# Nanobody designs against a BrnT family toxin

The target was a BrnT family toxin from Alphaproteobacteria.

Target sequence: MAEWDREKNRSNQAKHGVAFEDFERFNWEFAACFDIQCVDGEEREVWIGPIDDTLHVAVLTMRDDIERLISLRRATSREVELWRREF

Starting nanobody, numbered sequentially like the target: EVQLVESGGGLVQAGDSLRLSCTASGRTISNAVMAWFRQAPGKEREFVSVIWIIIGRTDYADSVRGRFSISADSAKNTVYLQMNSLKPEDTAVYYCAVRLGFFSASYYRVSAYDHWGQGTQVTVSS

Folding the sequences together gives this model.
């Protein structure tokens, strides 16, 4: 079960129009990791998968054995294309 | 349900090479994170290597870095572990594991993985 910072949820909603609460419906069965980023020594996994009928991009990290959601947005058309090659 | 079957283990001498295979059935592994672990007699199961199959990113335990190489062939639904310059300390049962989502544990921990193979024995004699 992922956790998140309230300030990050607010800024994510302002920037992307997506609330982190929507991630509770992220469909892991049809999701995959498409990138790994390193930000200030912290590894972050970039996942593409559906929330309801719309593909989203979730950026996740592990802190103290707790999954944390860092960013959530709708996938671009290019990212949808990448996802469709695998699914 | 995904099933994993390891193969390629055996008895070899120090300095030899060996290639392990892990073939999945029941589900394609093309979107998976897959790992190798090993367990020597009297020890806990320990991380060896991991691959994020879609992106090709890999990582290794320090004890095997530079000697072992993980790779995948998605068309054959198979992950490999190439083991070079084998040492007696590499003697263990080698297990293949798969993570099908993002879980609460880091990839070097046993608890990060949903499904496991039965293991294949590697024995390296002096």
């Amino acid at each position: 079960m992922a956790e998140w910072d309230r300030e990050k949820n607010r800024s994510n909603q302002a920037k992307h129009g997506v609330a982190f609460e929507d991630f509770e419906r992220f469909n892991w069965e049809f999701a995959a990791c498409f990138d790994i980023q390193c930000v200030d020594g912290e590894e972050r996994e970039v996942w593409i998968g559906p929330i309801d009928d719309t593909l989203h991009v979730a950026v996740l990290t592990m802190r103290d054995d707790i999954e944390r959601l860092i960013s959530l947005r709708r996938a671009t058309s290019r990212e949808v294309e990448l996802w469709r090659r695998e699914f | 349900e995904v099933q994993l079957v390891e193969s390629g283990g055996g008895l070899v001498q120090a300095g030899d090479s060996l290639r392990l295979s892990c073939t999945a059935s029941g589900r394609t592994i093309s979107n998976a994170v897959m790992a190798w672990f090993r367990q020597a007699p009297g020890k806990e199961r320990e991380f060896v290597s991991v691959i994020w199959i879609i992106i090709g990113r890999t990582d290794y335990a320090d004890s095997v870095r530079g000697r072992f190489s993980i790779s995948a062939d998605s068309a054959k639904n198979t992950v490999y572990l190439q083991m070079n310059s084998l040492k007696p300390e590499d003697t263990a049962v080698y297990y293949c594991a798969v993570r099908l989502g993002f879980f609460s544990a880091s990839y070097y921990r046993v608890s990060a993985y949903d499904h496991w193979g039965q293991g294949t024995q590697v024995t390296v004699s002096s």

All structures and binding effects described here are computed predictions, not experimental measurements.

## 1. N31W

N31W, in CDR1, scored below the starting nanobody, which remained the template. Binder N31 had hydrogen-bonded to the backbone of target A31 and rested against target F87. Tryptophan kept the F87 contact and reached target A32, but lost the hydrogen bond. The added nonpolar surface apparently did not compensate for placing a bulky ring here.

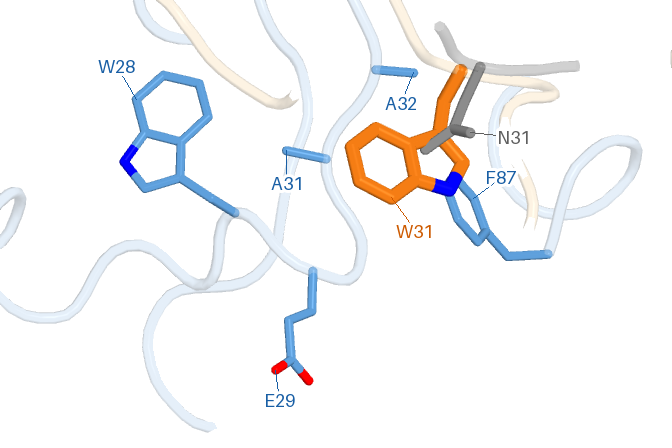
N31W near target W28, A31, A32 and F87, with the old side chain in gray, the new one in orange and target residues in blue. In every panel, a dashed line is a polar contact in that particular model; a bond that most other predictions lack is treated as absent in the text.

## 2. I54N

I54N, in CDR2, was far inferior by the score and was dropped. The isoleucine had lain against target A32, F34 and E86, whereas the asparagine variant could not be placed reliably on the target. A polar amide is probably a poor partner for the nonpolar surface of A32 and F34.

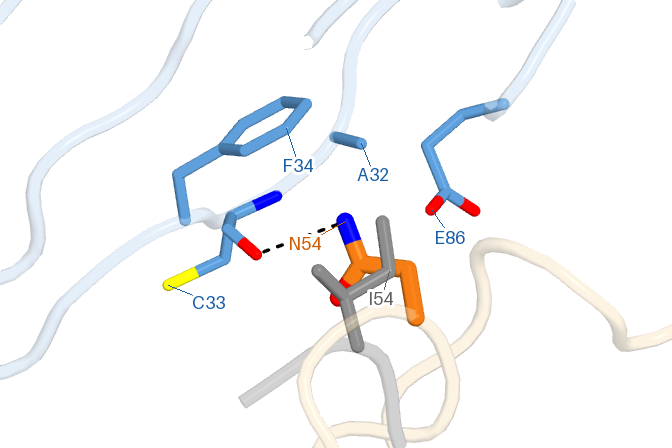
I54N with target A32, C33, F34 and E86.

## 3. F102N

F102N, in CDR3, scored far above the template and replaced it. Binder F102 had contacted target E67, while asparagine only grazed target W28 and W47. The neighboring binder F103 gained contacts with target W28 and T61, although binder N31 lost its backbone hydrogen bond. Removing one ring may have let the adjacent ring settle more fully against the target.

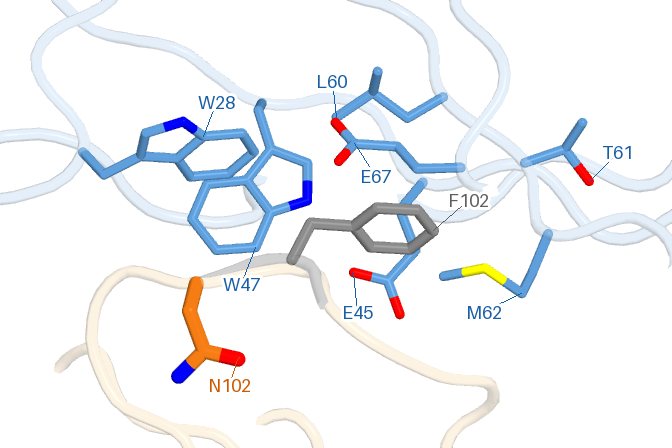
F102N with target W28, W47, T61 and E67.

## 4. R99S

R99S, in CDR3, fell far below the template in score and was discarded. Binder R99 had formed a salt bridge with target E45. Serine, short and uncharged, made no lasting contact, and the hydrogen bond from binder W52 to E45 also disappeared. The arginine thus seemed to support a small polar network around this carboxylate.

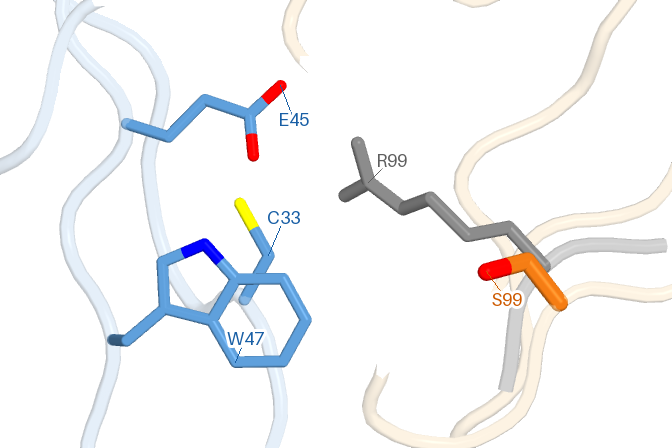
R99S with target C33, E45 and W47.

## 5. S104I

By the score, the CDR3 edit S104I was far inferior, and the template was unchanged. The serine had only brushed target M62, and with isoleucine no dependable binding arrangement was predicted. So slight a contact does not explain the result, though a β-branched side chain might have disturbed the loop beside binder F103.

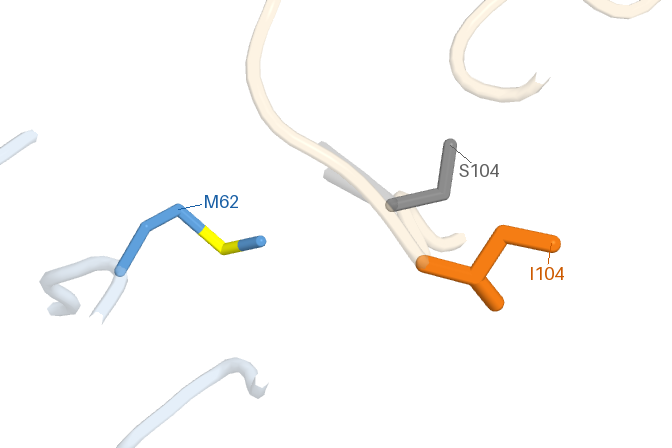
S104I with target M62.

## 6. G101V, F103L, S106T and Y107T

Together, the CDR3 edits G101V, F103L, S106T and Y107T scored far below the template and were not kept. The binder shifted on the target. Its F103 had spanned target W28, E45, W47, L60, T61, M62 and E67, whereas leucine met only F23 and W28.

The other edits turned marginal contacts into firmer ones: binder V101 with target W28, T106 with target M62 and D65, and T107 through a hydrogen bond to target E45. Binder N31 also regained its hydrogen bond. These gains may not have offset the displacement, but no single edit could be blamed.

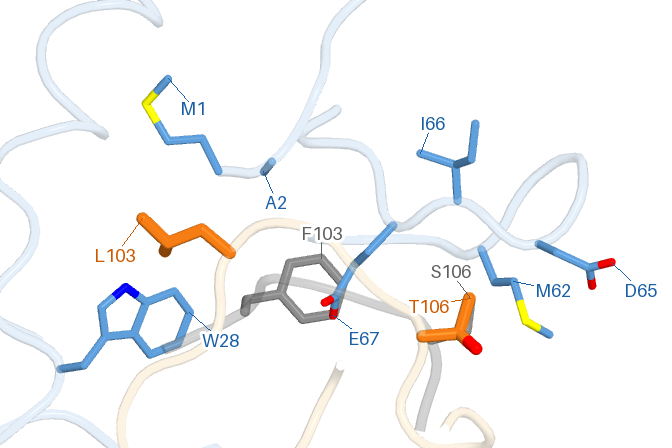
F103L and S106T with target W28, M62, D65 and E67, the old binder superposed on the new pose.

## 7. F103G, S104R and S106D

The combination of F103G, S104R and S106D was far inferior by the score and was set aside. Glycine retained only traces of the phenylalanine's contacts, and binder D106, like the serine before it, skimmed target M62. Binder R104 reached target T61 and M62, formed a salt bridge with E45 and made a backbone hydrogen bond with E67. Binder Y107 also engaged E45.

However, the salt bridges from binder R99 to target E45 and from binder R109 to target D65 were lost. The new arginine may have displaced an existing partner of E45 instead of adding to the interface.

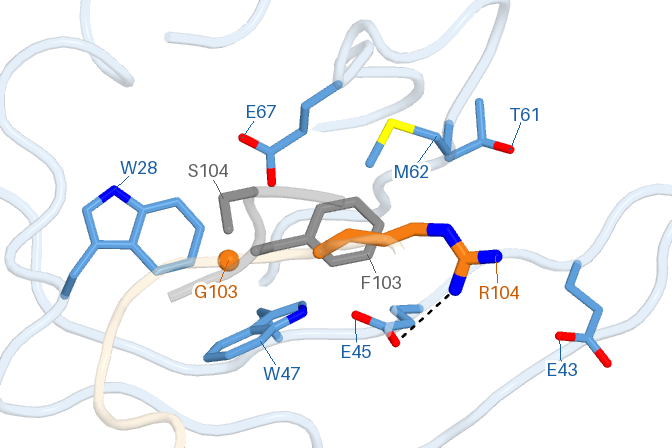
F103G and S104R with target W28, E45, W47, M62 and E67.

## 8. N31S, I54L, F103Y and S106N

With N31S, I54L, F103Y and S106N, the design scored far below the template, which was retained. Binder S31 had only a tenuous hold on target F87, while L54 preserved the contacts with target F34 and E86. Tyrosine occupied much of the F103 site but lost target T61 and M62, with binder A105 and N106 now meeting M62. These modest changes do not readily account for so large a decline.

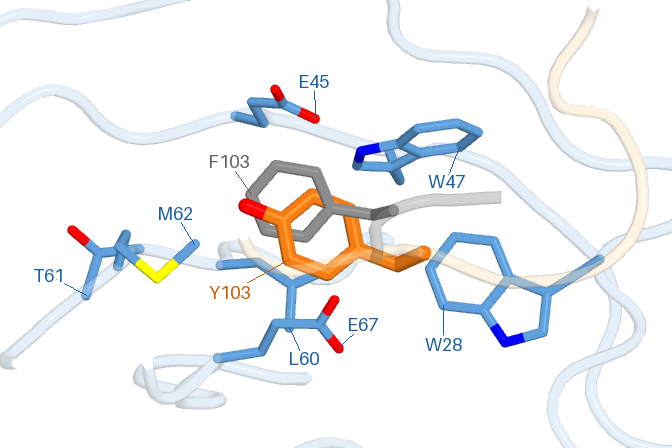
F103Y with target W28, W47, L60, T61 and M62.

## 9. N31L, R57K and R99K

N31L, R57K and R99K gave a design far inferior by the score, and none was carried forward. In the template, binder N31 touched target F87, R57 in CDR2 lay against target I36, and R99 paired with target E45. The variant's position on the target was uncertain. Lysine keeps arginine's charge but lacks its flat, multiply hydrogen-bonding tip, which could have mattered, although the effect of N31L was not separable.

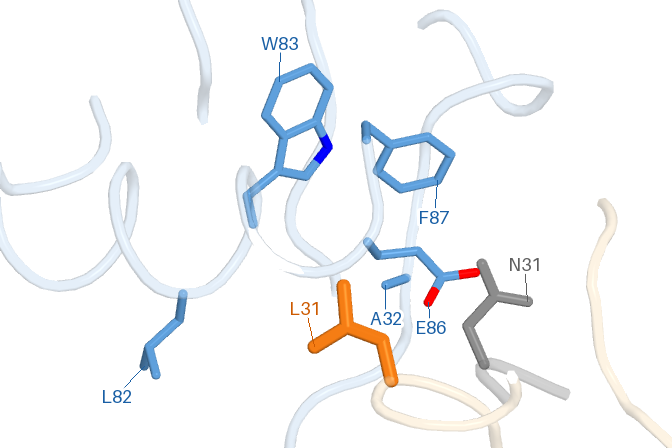
N31L with target A32, E86 and F87.

## 10. G101P, N102Y, F103I and A112G

The CDR3 set G101P, N102Y, F103I and A112G scored far below the template and was not adopted. No trustworthy complex was predicted. Binder G101 and N102 had made only glancing contacts and A112 no stable one, but F103 had covered a broad patch around target W28 and W47. Losing that ring, restoring an aromatic at 102 or stiffening the loop with proline could each have contributed.

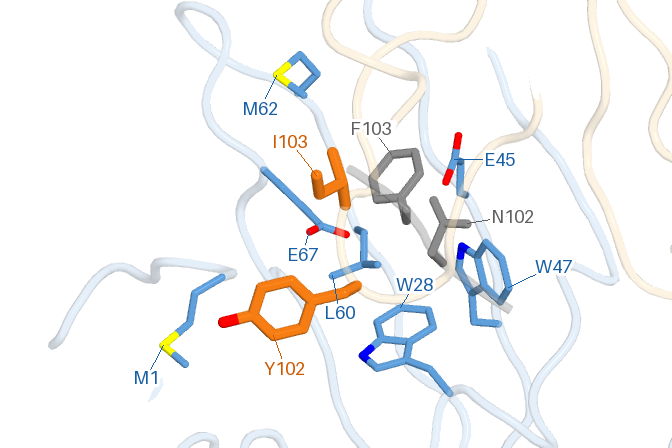
F103I and N102Y with target W28, W47, L60 and E67.

## 11. N31T, W52Y, I54V and F103P

N31T, W52Y, I54V and F103P were jointly superior by the score, and this design became the template. Binder T31 kept target F87 and added A32 and E86. In CDR2, Y52 preserved the tryptophan's contacts with target C33 and I36 and its hydrogen bond to E45, while fitting more closely against that glutamate. Binder V54 still met target F34 and E86.

Proline at 103 retained only target W28 and E67, and binder N102 now rested against W28. The improvement, despite this smaller footprint at 103, could not be assigned to one edit.

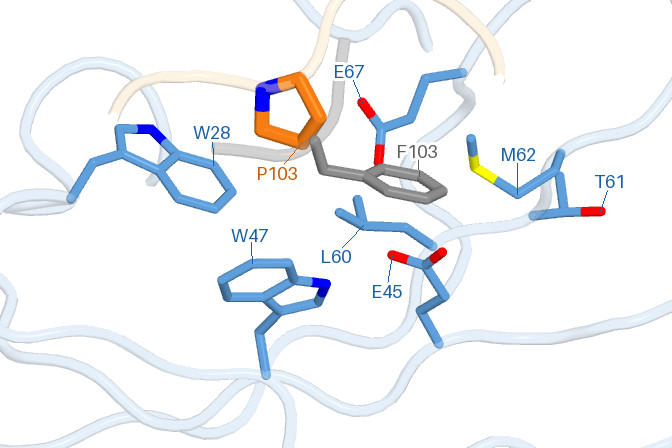
F103P with target W28, W47, L60 and E67.

## 12. P103F

The reversion P103F scored below the template, so proline stayed. Phenylalanine kept the proline's contacts with target W28 and E67 and added E45, W47, L60 and M62. The contacts therefore do not explain the outcome. Proline may have favored a useful loop shape in this particular sequence.

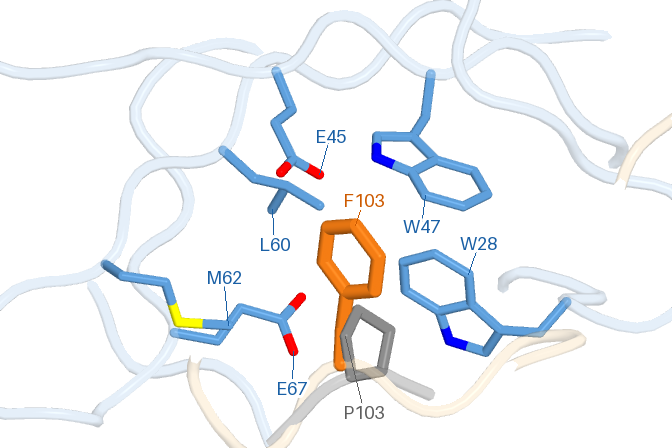
P103F with target W28, E45, W47, L60, M62 and E67.

## 13. T31V, R57G, S104A and R109K

T31V, R57G, S104A and R109K together proved far inferior by the score, leaving the template in place. Binder V31 matched the threonine's contacts, A104 remained peripheral, and K109 preserved the salt bridge to target D65. Glycine at 57 gave up both the contact with target I36 and the salt bridge to target E43, and binder I55 lost target C33. R57G was the most plausible cause, though it was not tested alone.

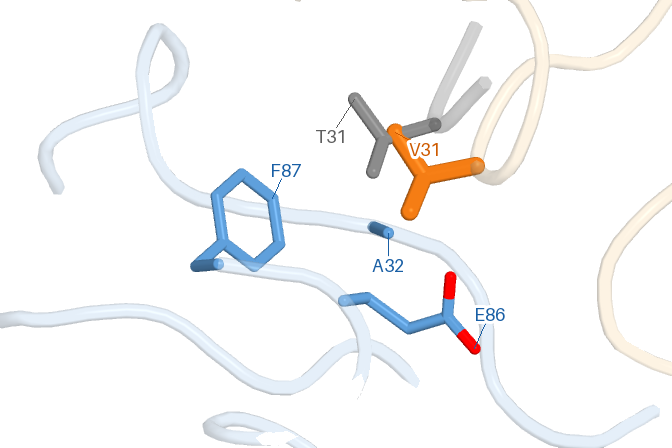
T31V with target A32, E86 and F87.

## 14. Y52W, N102S and P103F

The design with Y52W, N102S and P103F scored below the template and was not pursued. Tryptophan reproduced the tyrosine's contacts, while binder S102 touched target W28 more lightly than asparagine had. Binder F103 added target L60 to the proline's contacts without settling against W47, and binder S106 engaged target M62 and D65, hydrogen-bonding to the D65 backbone. These contacts offered no clear reason for the decline.

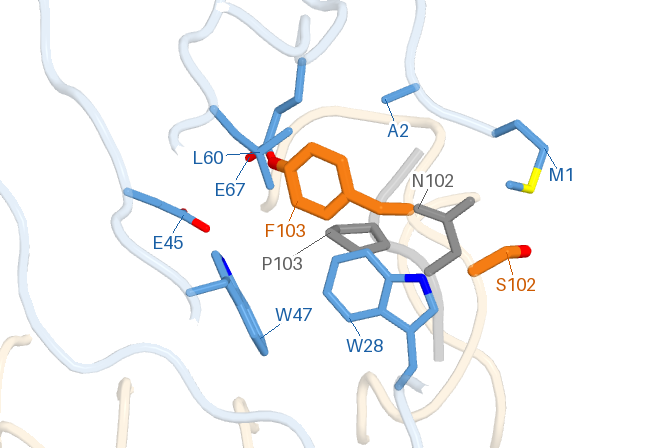
P103F and N102S with target W28, W47, L60 and E67.

## 15. V54G

V54G was far inferior by the score, and valine was kept. It had contacted target F34 and E86, whereas glycine made no persistent contact. Taken with I54N, this suggested that position 54 needs a nonpolar side chain large enough to cover the surface beside F34.

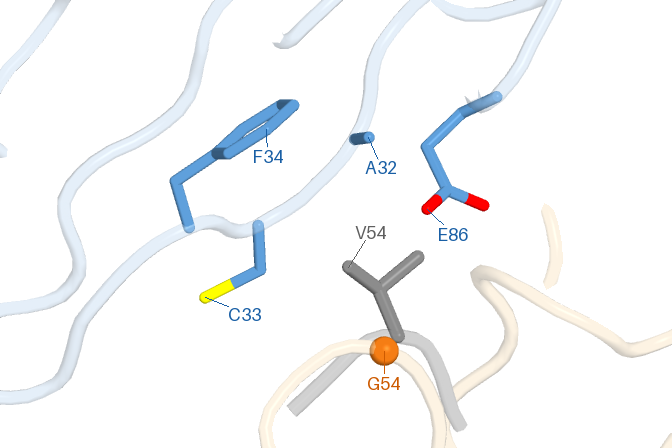
V54G with target A32, C33, F34 and E86.

## 16. V54I, N102S and P103F

V54I, N102S and P103F scored above the template and were all carried forward. Binder I54 met target F34 and E86, as valine had, and S102 only grazed target W28 and W47. Binder F103 extended the proline's footprint to target E45, W47, L60, T61 and M62, while binder I55 lost target C33.

Design 14 had carried the same CDR3 edits with W52 and V54 instead of Y52 and I54. The value of these edits thus appeared to depend on CDR2.

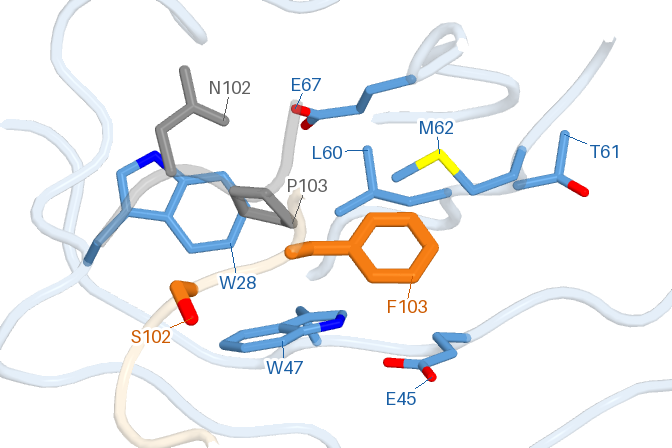
P103F and N102S with target W28, E45, W47, L60, T61, M62 and E67.

## Final design and target preferences

Design 16 was the best overall. It scored far above the starting nanobody, had a confidently predicted interface, and differed from the start by N31T, W52Y and F102S.

Final sequence: EVQLVESGGGLVQAGDSLRLSCTASGRTISTAVMAWFRQAPGKEREFVSVIYIIIGRTDYADSVRGRFSISADSAKNTVYLQMNSLKPEDTAVYYCAVRLGSFSASYYRVSAYDHWGQGTQVTVSS

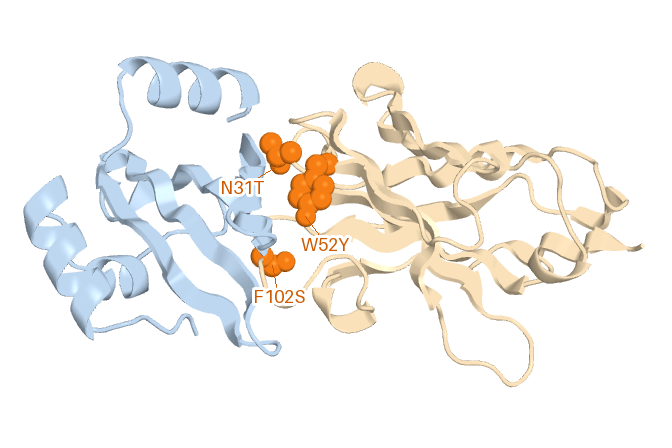
The final complex, with the target in pale blue, the binder in pale orange and side chains that differ from the start as orange spheres.

The predictions favored nonpolar coverage of the target strand from C33 to I36. Binder I54 covered F34 and helical E86, I55 lay along F34, D35 and I36, and aromatic Y52 met C33 and I36 while hydrogen-bonding to E45. Nearby, compact T31 fitted against target A32, E86 and F87.

Positive side chains were favored opposite the target's acidic residues, with binder R57 facing E43, R99 facing E45 and R109 facing D65. The R99 pairing had the most direct support. In CDR3, the predictions preferred a small polar residue at 102, next to a phenylalanine at 103 that covered the patch around target W28, W47, L60 and M62. Proline was a workable alternative at 103, depending on the surrounding sequence.

The modelled outcomes argued against tryptophan at 31, asparagine or glycine at 54, serine at 99, phenylalanine at 102 and isoleucine at 104. They also discouraged gaining new contacts at the expense of the existing salt bridges.